The target is an ArsR family transcriptional regulator from Bacteroidota.

Target sequence: MNTKKHLPMCGTQIDRATRMVRAYKHPNRYEIIGRLLRHGKLSSGEIASYLKLEEHYISEQLDILCRNGLVTVEGFGEQRYFAANEARLQVLKKCVAVFNNSASN

Starting nanobody, numbered sequentially along the chain: QVQLVESGGGLVQAGDSLTLSCAASGRTDSIKAMGWFRQHPGKEREFVASILWFFGYTYYADSVKGRFTISRDDVKNMVYLQMNSLKPEDTAVYYCAAARSFRLLDRAEKYDYWGQGTQVTVSS

Folding the sequences together gives this model.
């Protein structure tokens, strides 16, 4: 029988997409992204103040977001400023739409 | 090229509710956010509310938090502003706006497309 013409994404691409979705699918990381979209570039201290959460915890969440490309960072050490990665958020939106269509199959 | 058409404005009494609607048409696939601004007589436009076209983020001016709700219908490309507990100081021309950007959406210069405006008048 003929095999299907659709080729699956390679394992590395699927793994990266899954990690990106998981990084975003967290209440505090969702809120962090929202603040960065509204205010632009913020420090971890400013984000912690907005969300009324402990700054060390916010720094850990920001590192997760940065490692997964959803947040960009400027500066060094403890003088870091963070911004939402608009291009990656658009990719995330497309990935969620594709997963939803596939799930409905 | 995107066209925005507001409706729902009018004259109401203090304490009343009113819902504004904004229909987007044309090349809407580039729109990443929509919002509402208002302009009081003799003043600059001020931010009221915005909503991102993905993930449902909403943002409100402090003066309307808890009273106004922005929402959208993705299928119809509609944005709504539900205004409750209206006050005379809410009297203004209300504008719908759309942006191709996600950032700094409380600034009017970040919006690329604008509607014609609809008058809301709240009498004492």
């Amino acid at each position: 029988m003929n095999t299907k013409k659709h080729l699956p994404m390679c394992g590395t691409q699927i793994d990266r997409a899954t990690r990106m979705v998981r990084a975003y699918k967290h209440p505090n990381r969702y809120e962090i992204i929202g603040r960065l979209l509204r205010h632009g570039k913020l420090s971890s201290g400013e984000i912690a103040s907005y969300l009324k959460l402990e700054e060390h915890y916010i720094s850990e969440q920001l590192d997760i977001l940065c490692r997964n490309g959803l947040v960009t960072v400027e500066g060094f050490g403890e003088q870091r400023y963070f911004a939402a990665n608009e291009a990656r958020l658009q990719v995330l939106k497309k990935c969620v739409a594709v997963f939803n269509n596939s799930a409905s199959n | 090229q995107v066209q925005l058409v507001e409706s729902g404005g009018g004259l109401v009494q203090a304490g009343d509710s009113l819902t504004l609607s904004c229909a987007a048409s044309g090349r809407t696939d580039s729109i990443k956010a929509m919002g509402w601004f208002r302009q009081h007589p003799g003043k600059e436009r001020e931010f009221v509310a915005s909503i991102l076209w993905f993930f449902g983020y909403t943002y409100y001016a402090d003066s309307v938090k808890g009273r106004f709700t922005i929402s959208r219908d993705d299928v119809k490309n509609m944005v709504y502003l539900q205004m409750n507990s209206l006050k005379p100081e809410d009297t203004a021309v209300y504008y719908c706006a759309a942006a191709r950007s996600f950032r700094l959406l409380d600034r009017a210069e970040k919006y690329d497309y604008w509607g014609q405006g609809t008058q809301v008048t709240v009498s004492s």

All structures and outcomes here come from computed models of the complex, and none has been measured.

## Candidate 1

We begin with three nanobody edits: Tyr57Lys, Phe102Tyr and Leu104Tyr. In CDR2, Tyr57 hydrogen-bonds to the target's Tyr24 and Tyr30 backbone, and rests against both residues plus Ile33, Gly34 and Leu37. In CDR3, Phe102 touches the target's Leu37 and Glu86, while Leu104 meets His39 and shares a backbone hydrogen bond with Leu37.

This candidate scores below the starting design, which remains the running best. No reliable pose emerges. Lysine may be a poor substitute for a ring on that largely nonpolar surface, but any of the edits could be responsible.

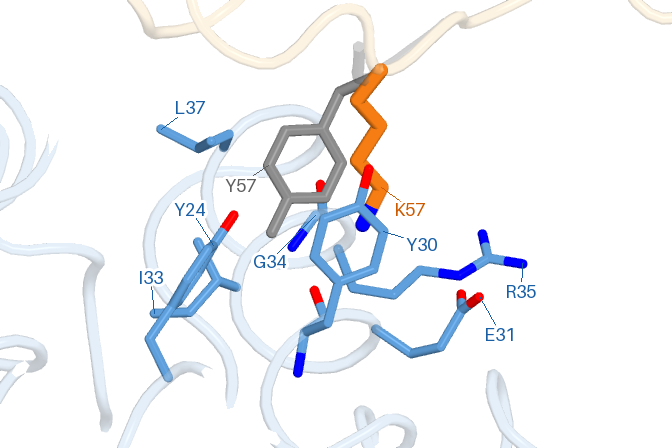
Tyr57Lys laid onto the earlier pose near target Tyr24, Tyr30 and Leu37, with the old side chain gray, the new one orange and target residues blue. Each close-up shows one of several predicted models, with close polar atoms joined by dashes; only those that persist from model to model count as bonds in the text.

## Candidate 2

Next come Phe54Trp and Phe55Leu, neighbors in CDR2. Phe54 leans on the target's Leu89 and Lys93. Phe55 contacts Tyr24, Leu92 and Lys93, and its backbone hydrogen-bonds to Tyr30.

The pair scores above the running best and replaces it. Trp54 keeps its predecessor's partners and reaches the target's Leu92, while Leu55 retains only the backbone bond. Elsewhere, the binder's Tyr59, Tyr60 and Phe102 gain contacts, so the benefit may lie in how the whole nanobody settles.

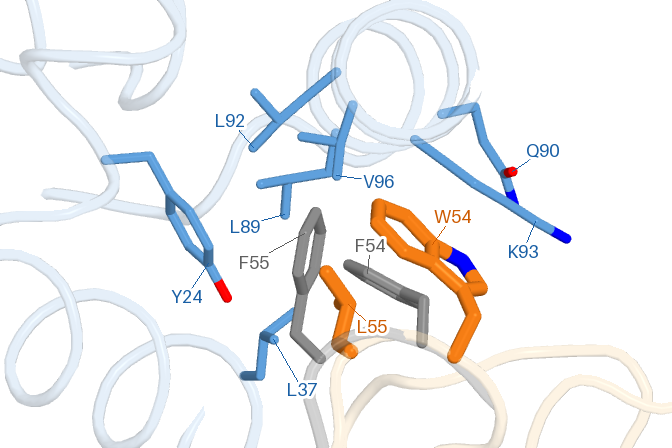
Phe54Trp and Phe55Leu beside target Tyr24, Leu89, Leu92 and Lys93.

## Candidate 3

Now a single edit, Phe102Leu. The binder's ring lies against target Leu37, Glu86, Leu89 and Gln90.

Leucine scores below the running best, and the model cannot place the nanobody with confidence. Both side chains are hydrophobic, so shape is the likely issue: short, branched leucine may not span this patch.

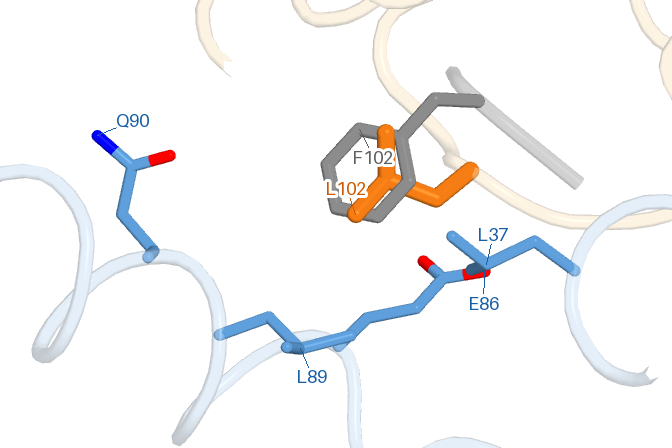
Phe102Leu among target Leu37, Glu86, Leu89 and Gln90.

## Candidate 4

Here we combine Gly56Thr, Tyr59Glu and Arg103Leu. The binder's Gly56 grazes target Tyr30. Tyr59 hydrogen-bonds to the target's Gly34 backbone and lies on Gly34 and Arg38, and Arg103 rests on Leu37 and Glu86.

The result scores far below the running best, with no dependable pose. Losing Tyr59's ring, removing a positive charge near Glu86 and crowding a glycine position are all plausible costs that we cannot separate.

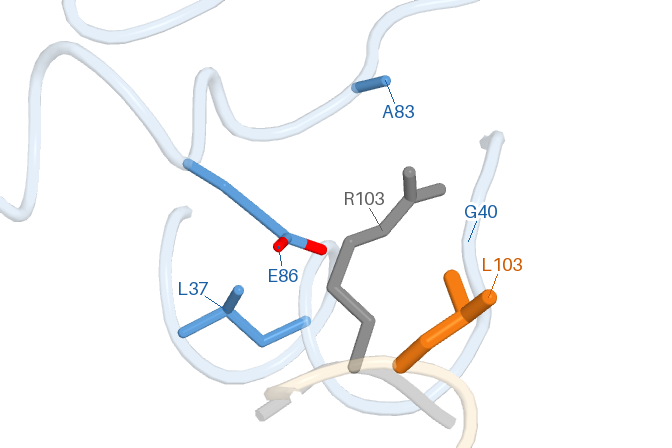
Arg103Leu laid onto the earlier pose near target Leu37 and Glu86.

## Candidate 5

Consider Leu104Lys. The binder's leucine sits against target His39, and its backbone pairs with that of Leu37.

With lysine, the design scores below the running best and its placement is uncertain. Lysine could make the same backbone bond, so the side chain probably matters. A positive charge may be unwelcome near the target's Arg38 and His39.

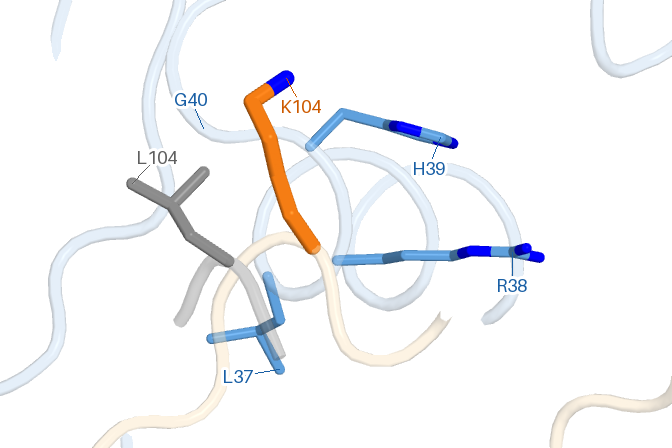
Leu104Lys beside target Leu37, Arg38 and His39.

## Candidate 6

Tyr59Ile changes the CDR2 residue that covers target Gly34 and Arg38 and hydrogen-bonds to the Gly34 backbone.

On its own, this edit scores far below the running best and leaves no trustworthy pose. Glycine leaves the target's helix backbone exposed, which likely suits a flat ring tipped with a hydroxyl. Isoleucine offers neither feature.

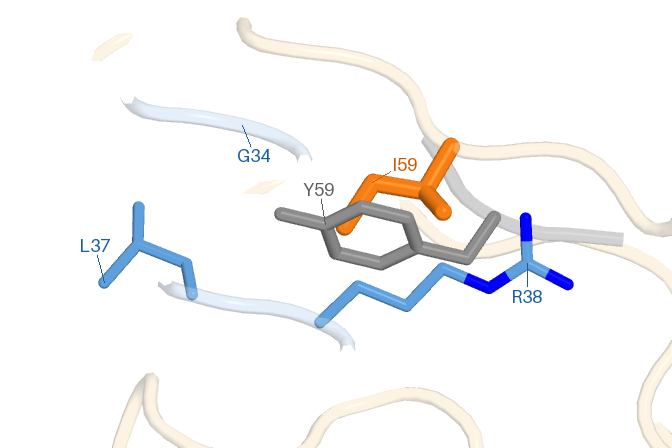
Tyr59Ile next to target Gly34, Leu37 and Arg38.

## Candidate 7

This candidate carries Leu55Asn, Arg103Gly and Asp106Glu. The binder's Leu55 has its backbone bond to target Tyr30, Arg103 lies along Leu37 and Glu86, and Asp106 in CDR3 forms a salt bridge with Arg38.

Together they score far below the running best, and the docking is unresolved. Glutamate preserves the charge but changes the reach, glycine removes a side chain, and asparagine replaces a nonpolar one. Any of these might hurt.

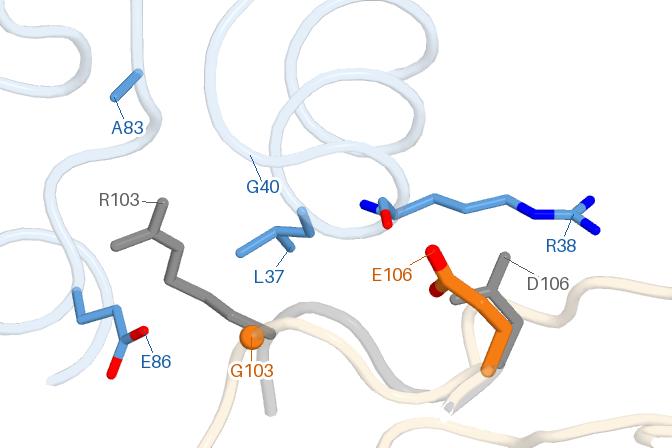
Arg103Gly and Asp106Glu laid onto the earlier pose near target Leu37, Arg38 and Glu86.

## Candidate 8

Arg103Phe and Asp106Phe put rings at two charged binder positions. Arg103 contacts target Leu37 and Glu86, and Asp106 pairs with Arg38.

The candidate scores below the running best, again without a credible pose. Each original residue faces an opposite charge, and added hydrophobic bulk apparently does not make up for losing that match.

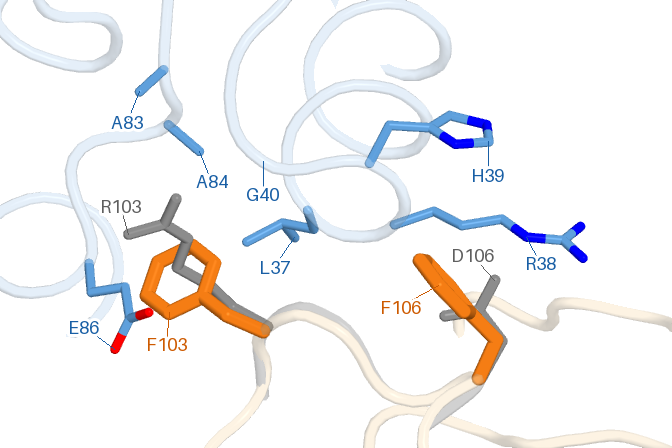
Arg103Phe and Asp106Phe laid onto the earlier pose near target Leu37, Arg38 and Glu86.

## Candidate 9

We turn to Lys32Asn and Phe102Met. Lys32, in CDR1, touches the target's Gln90, while Phe102 spans Leu37, Glu86, Leu89 and Gln90.

This one scores above the running best, and both edits carry forward. Asn32 now hydrogen-bonds to target Gln90, a natural pairing of amides. Met102 gives up Leu37 but holds the other partners, perhaps because its unbranched chain reaches where leucine cannot. The new hydrogen bond may explain the gain, though neither edit is tested alone.

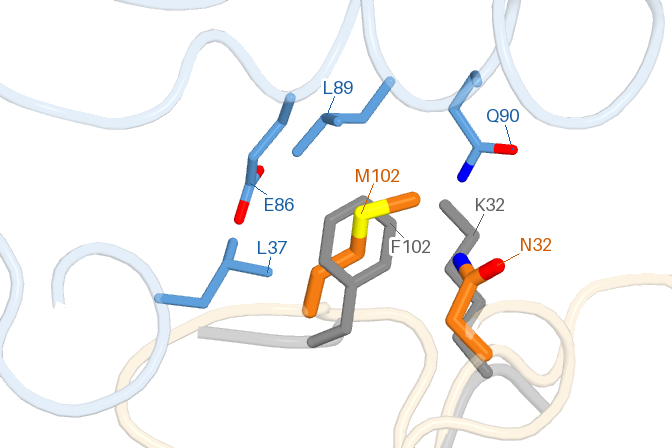
Lys32Asn and Phe102Met with target Glu86, Leu89 and Gln90.

## Candidate 10

The edits are Tyr57His and Ala108Pro. The binder's Tyr57 still hydrogen-bonds to target Tyr24 and Tyr30 and packs across Ile33, Gly34 and Leu37. Ala108, in CDR3, has no lasting contact.

The design scores about level with the running best, so neither edit is kept. His57 preserves hydrogen bonds to both target tyrosines and rests on Tyr30, Ile33 and Gly34. Both it and the binder's Arg103 lose Leu37, and Pro108 stays clear of the target. A smaller polar ring seems adequate at 57.

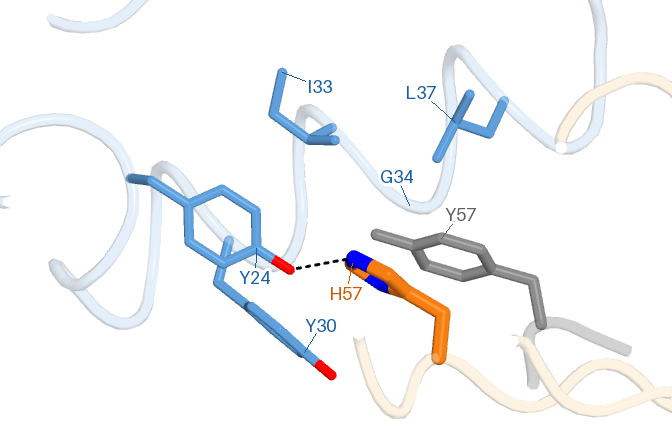
Tyr57His among target Tyr24, Tyr30, Ile33, Gly34 and Leu37.

## Candidate 11

Tyr57His returns, with Trp54Gly and Met102Phe. By now the binder's Trp54 leans only on target Lys93. Tyr57 occupies its site by Tyr24 and Tyr30, and Met102 touches Glu86, Leu89 and Gln90.

Scoring above the running best, this trio takes over. Gly54 makes no stable contact, but neighboring Leu55 gains packing against target Leu92 and Lys93, plus a backbone bond to Tyr24. His57 keeps the hydrogen bond to Tyr24, and Phe102 adds a backbone bond to Glu86. Removing the bulky tryptophan may let Leu55 settle in, although the credit belongs to the combination.

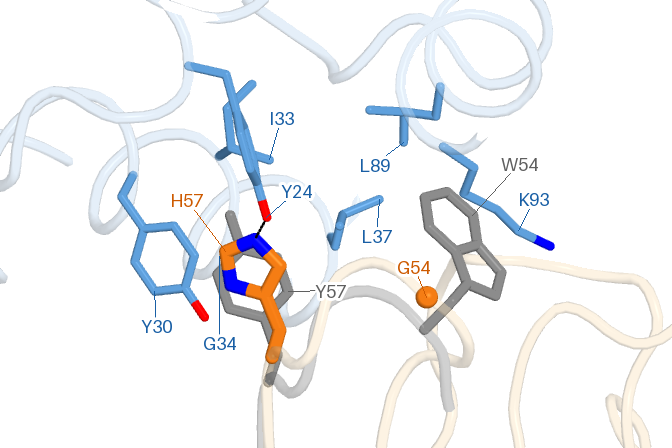
Trp54Gly and Tyr57His near target Tyr24, Tyr30, Leu89 and Lys93.

## Candidate 12

Now take Leu55Met with Tyr59Phe. The binder's Leu55 nestles among target Tyr24, Leu89, Leu92 and Lys93, with a backbone bond to Tyr24. Tyr59 lies on Arg38 and hydrogen-bonds to the Gly34 backbone.

This pair scores far below the running best. Met55 keeps only its packing on target Tyr24 and Leu89. Phe59 rests on Gly34 and Arg38 but has no hydroxyl for the hydrogen bond. Both losses could contribute.

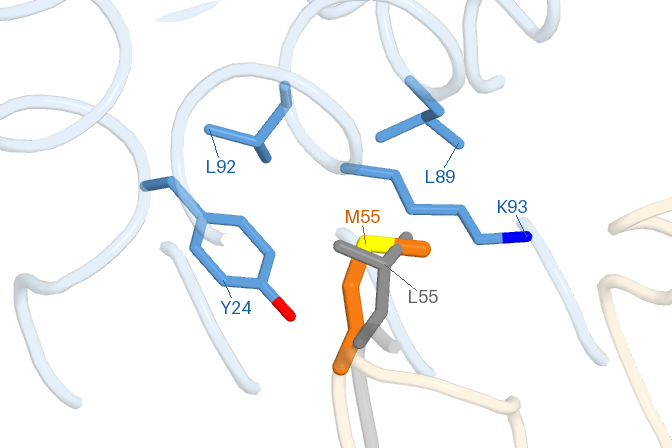
Leu55Met among target Tyr24, Leu89, Leu92 and Lys93.

## Candidate 13

Ile31Val trims a CDR1 residue that only brushes the target's Lys93.

It scores about the same as the running best and is not retained. Val31 hydrogen-bonds to Lys93 through its backbone, which needs no particular side chain. The missing methyl group seems to matter little.

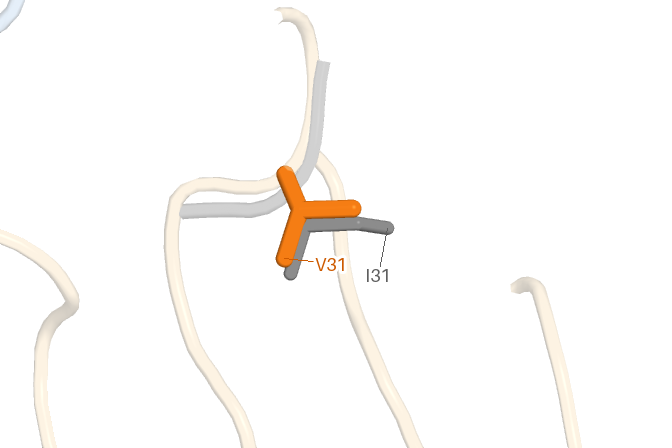
Ile31Val, with no target residue close enough to be drawn.

## Candidate 14

Here are Ile31Pro, Asn32Glu and Leu55Asn. The binder's Ile31 skims target Lys93, Asn32 hydrogen-bonds to Gln90 and Lys93, and Leu55 fills the space among Tyr24, Leu89, Leu92 and Lys93.

The combination scores far below the running best, and no convincing pose is found. Proline may distort CDR1, glutamate's side chain cannot donate a hydrogen bond, and asparagine is polar for such a greasy site. Their shares are unknown.

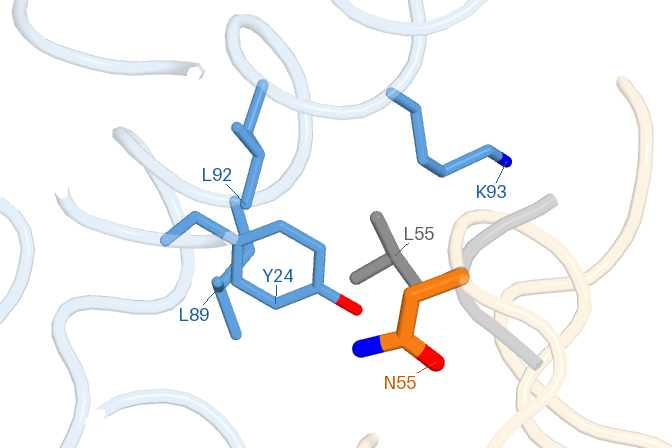
Leu55Asn laid onto the earlier pose near target Tyr24, Leu89, Leu92 and Lys93.

## Candidate 15

We look at Leu55Met alone. The leucine contacts target Tyr24, Leu89, Leu92 and Lys93, and bonds to Tyr24 through its backbone.

Methionine scores below the running best. It packs against only Tyr24 and Leu92, and its backbone bond shifts to Tyr30. The binder's His57 gains a backbone bond to Tyr30, while Phe102 loses its bond to Glu86. Branched leucine probably fills this site more snugly. The drop is smaller than in candidate 12, suggesting that Tyr59's hydroxyl matters too.

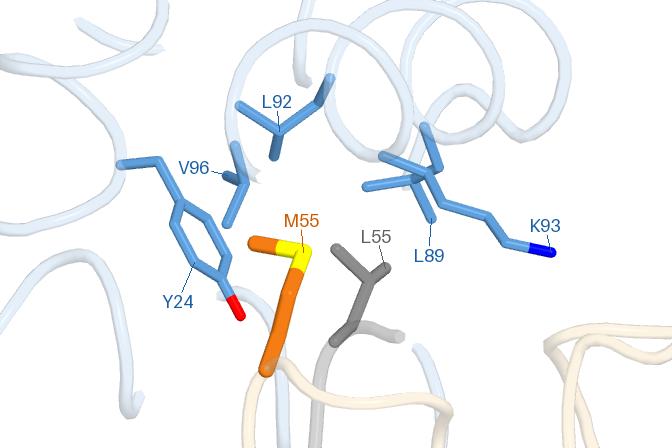
Leu55Met beside target Tyr24, Leu89, Leu92 and Lys93.

## Candidate 16

Next are His57Arg and Phe102Leu. The binder's His57 hydrogen-bonds to target Tyr24 and sits on Tyr30, Ile33 and Gly34. Phe102 covers Glu86, Leu89 and Gln90, with a backbone bond to Glu86.

The design scores far below the running best and cannot be placed reliably. Leucine at 102 has already cost something alone, and long, charged arginine may add to that by fitting poorly where a ring sat.

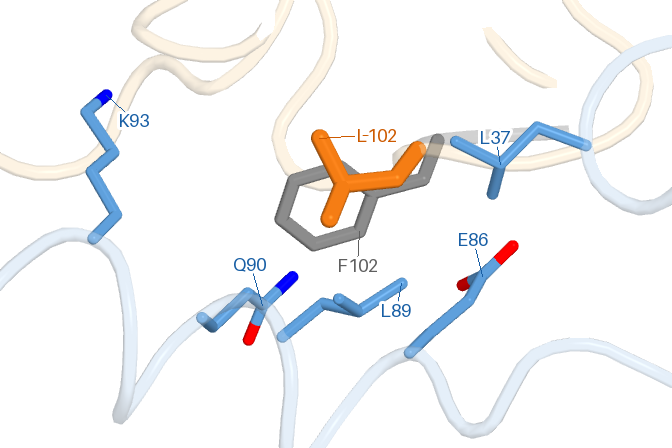
Phe102Leu near target Glu86, Leu89, Gln90 and Lys93.

## Candidate 17

Trp53Val replaces a large CDR2 residue that has only a glancing contact with target Lys93.

Valine scores above the running best and is carried forward. Despite being smaller, it packs against Lys93. Shedding bulk may let the loop approach the target's helix more comfortably.

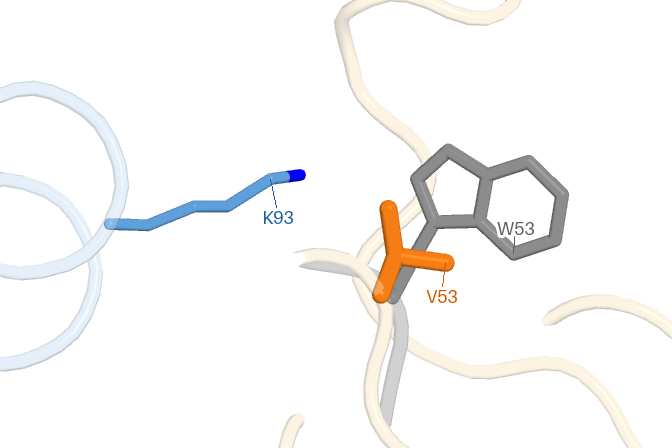
Trp53Val beside target Lys93.

## Candidate 18

This candidate brings Ile31Val, Leu52Val and Ala99Ser. The binder's Ile31 now has a backbone bond to target Lys93, Leu52 in CDR2 grazes Leu37, and Ala99 in CDR3 has no regular contact.

The set scores above the running best, and all three stay. Contacts at the edited positions are unchanged and do not explain the gain. Elsewhere, the binder's His57 reaches target Leu37 and Phe102 reaches Lys93, while Val53 loses Lys93. A subtle adjustment of the loops is a plausible cause.

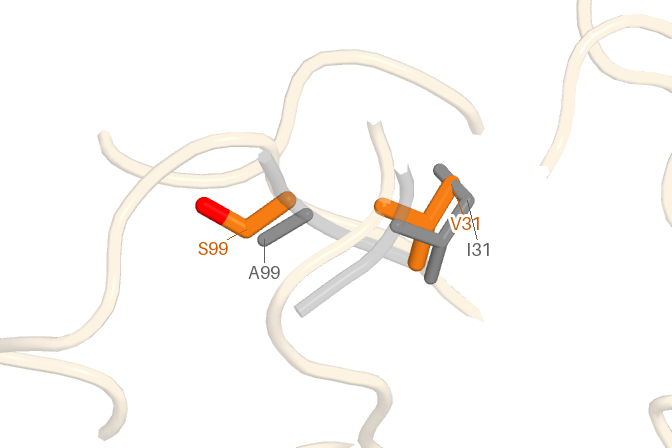
Ile31Val and Ala99Ser, with no target residue close enough to be drawn.

## Candidate 19

Consider Leu55Phe with His57Phe. The binder's Leu55 sits among target Tyr24, Leu89, Leu92 and Lys93, with backbone bonds to Tyr24 and Tyr30. His57 hydrogen-bonds to both tyrosines and lies on Tyr30, Ile33, Gly34 and Leu37.

The two phenylalanines score below the running best. Every packing partner remains, but Phe55 loses the bond to target Tyr24 and Phe57 makes no hydrogen bonds. Packing alone seems insufficient here.

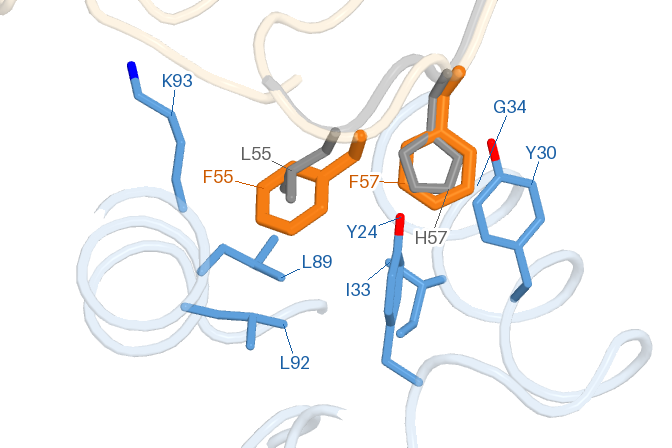
Leu55Phe and His57Phe among target Tyr24, Tyr30, Ile33, Leu89 and Leu92.

## What the predictions favor

The overall best is candidate 18, which scores far above the start and has a confidently predicted interface. It carries Ile31Val, Lys32Asn, Leu52Val, Trp53Val, Phe54Gly, Phe55Leu, Tyr57His and Ala99Ser.

Its sequence: QVQLVESGGGLVQAGDSLTLSCAASGRTDSVNAMGWFRQHPGKEREFVASIVVGLGHTYYADSVKGRFTISRDDVKNMVYLQMNSLKPEDTAVYYCAASRSFRLLDRAEKYDYWGQGTQVTVSS

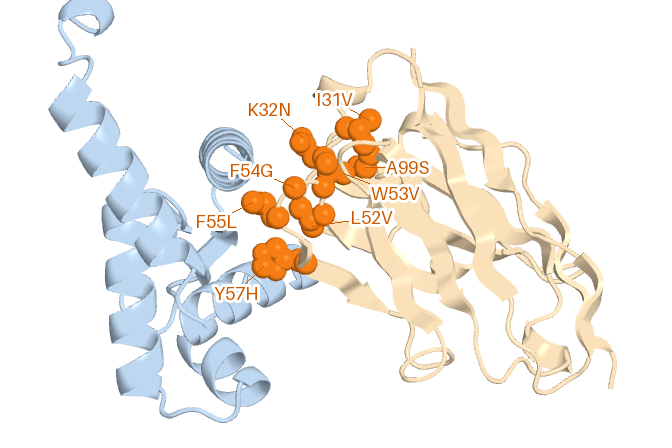
The whole final complex, with the target pale blue, the binder pale orange and side chains that differ from the start as orange spheres.

The predictions favor a binder that covers the target's helices with well-fitted nonpolar groups and hydrogen bonds. In CDR2, that means leucine at 55 against target Tyr24, Leu89, Leu92 and Lys93, a ring at 57 able to hydrogen-bond to Tyr24, and tyrosine at 59 for the Gly34 backbone. Small residues suit 53 and appear to suit 54.

In CDR3, the models favor phenylalanine at 102 over target Glu86, Leu89 and Gln90, with methionine tolerated, and leucine at 104 beside His39. Arg103 and Asp106 form salt bridges with target Glu86 and Arg38, though neither is tested alone. The binder's Ser101 adds a hydrogen bond to Glu86, and in CDR1, Asn32 bonds to Gln90 and Lys93.

The predictions argue against methionine at 55, isoleucine at 59, leucine at 102 and lysine at 104. Less directly, they discourage long positive side chains at 57, removing the charges at 103 and 106, and trading a hydrogen-bonding ring for phenylalanine.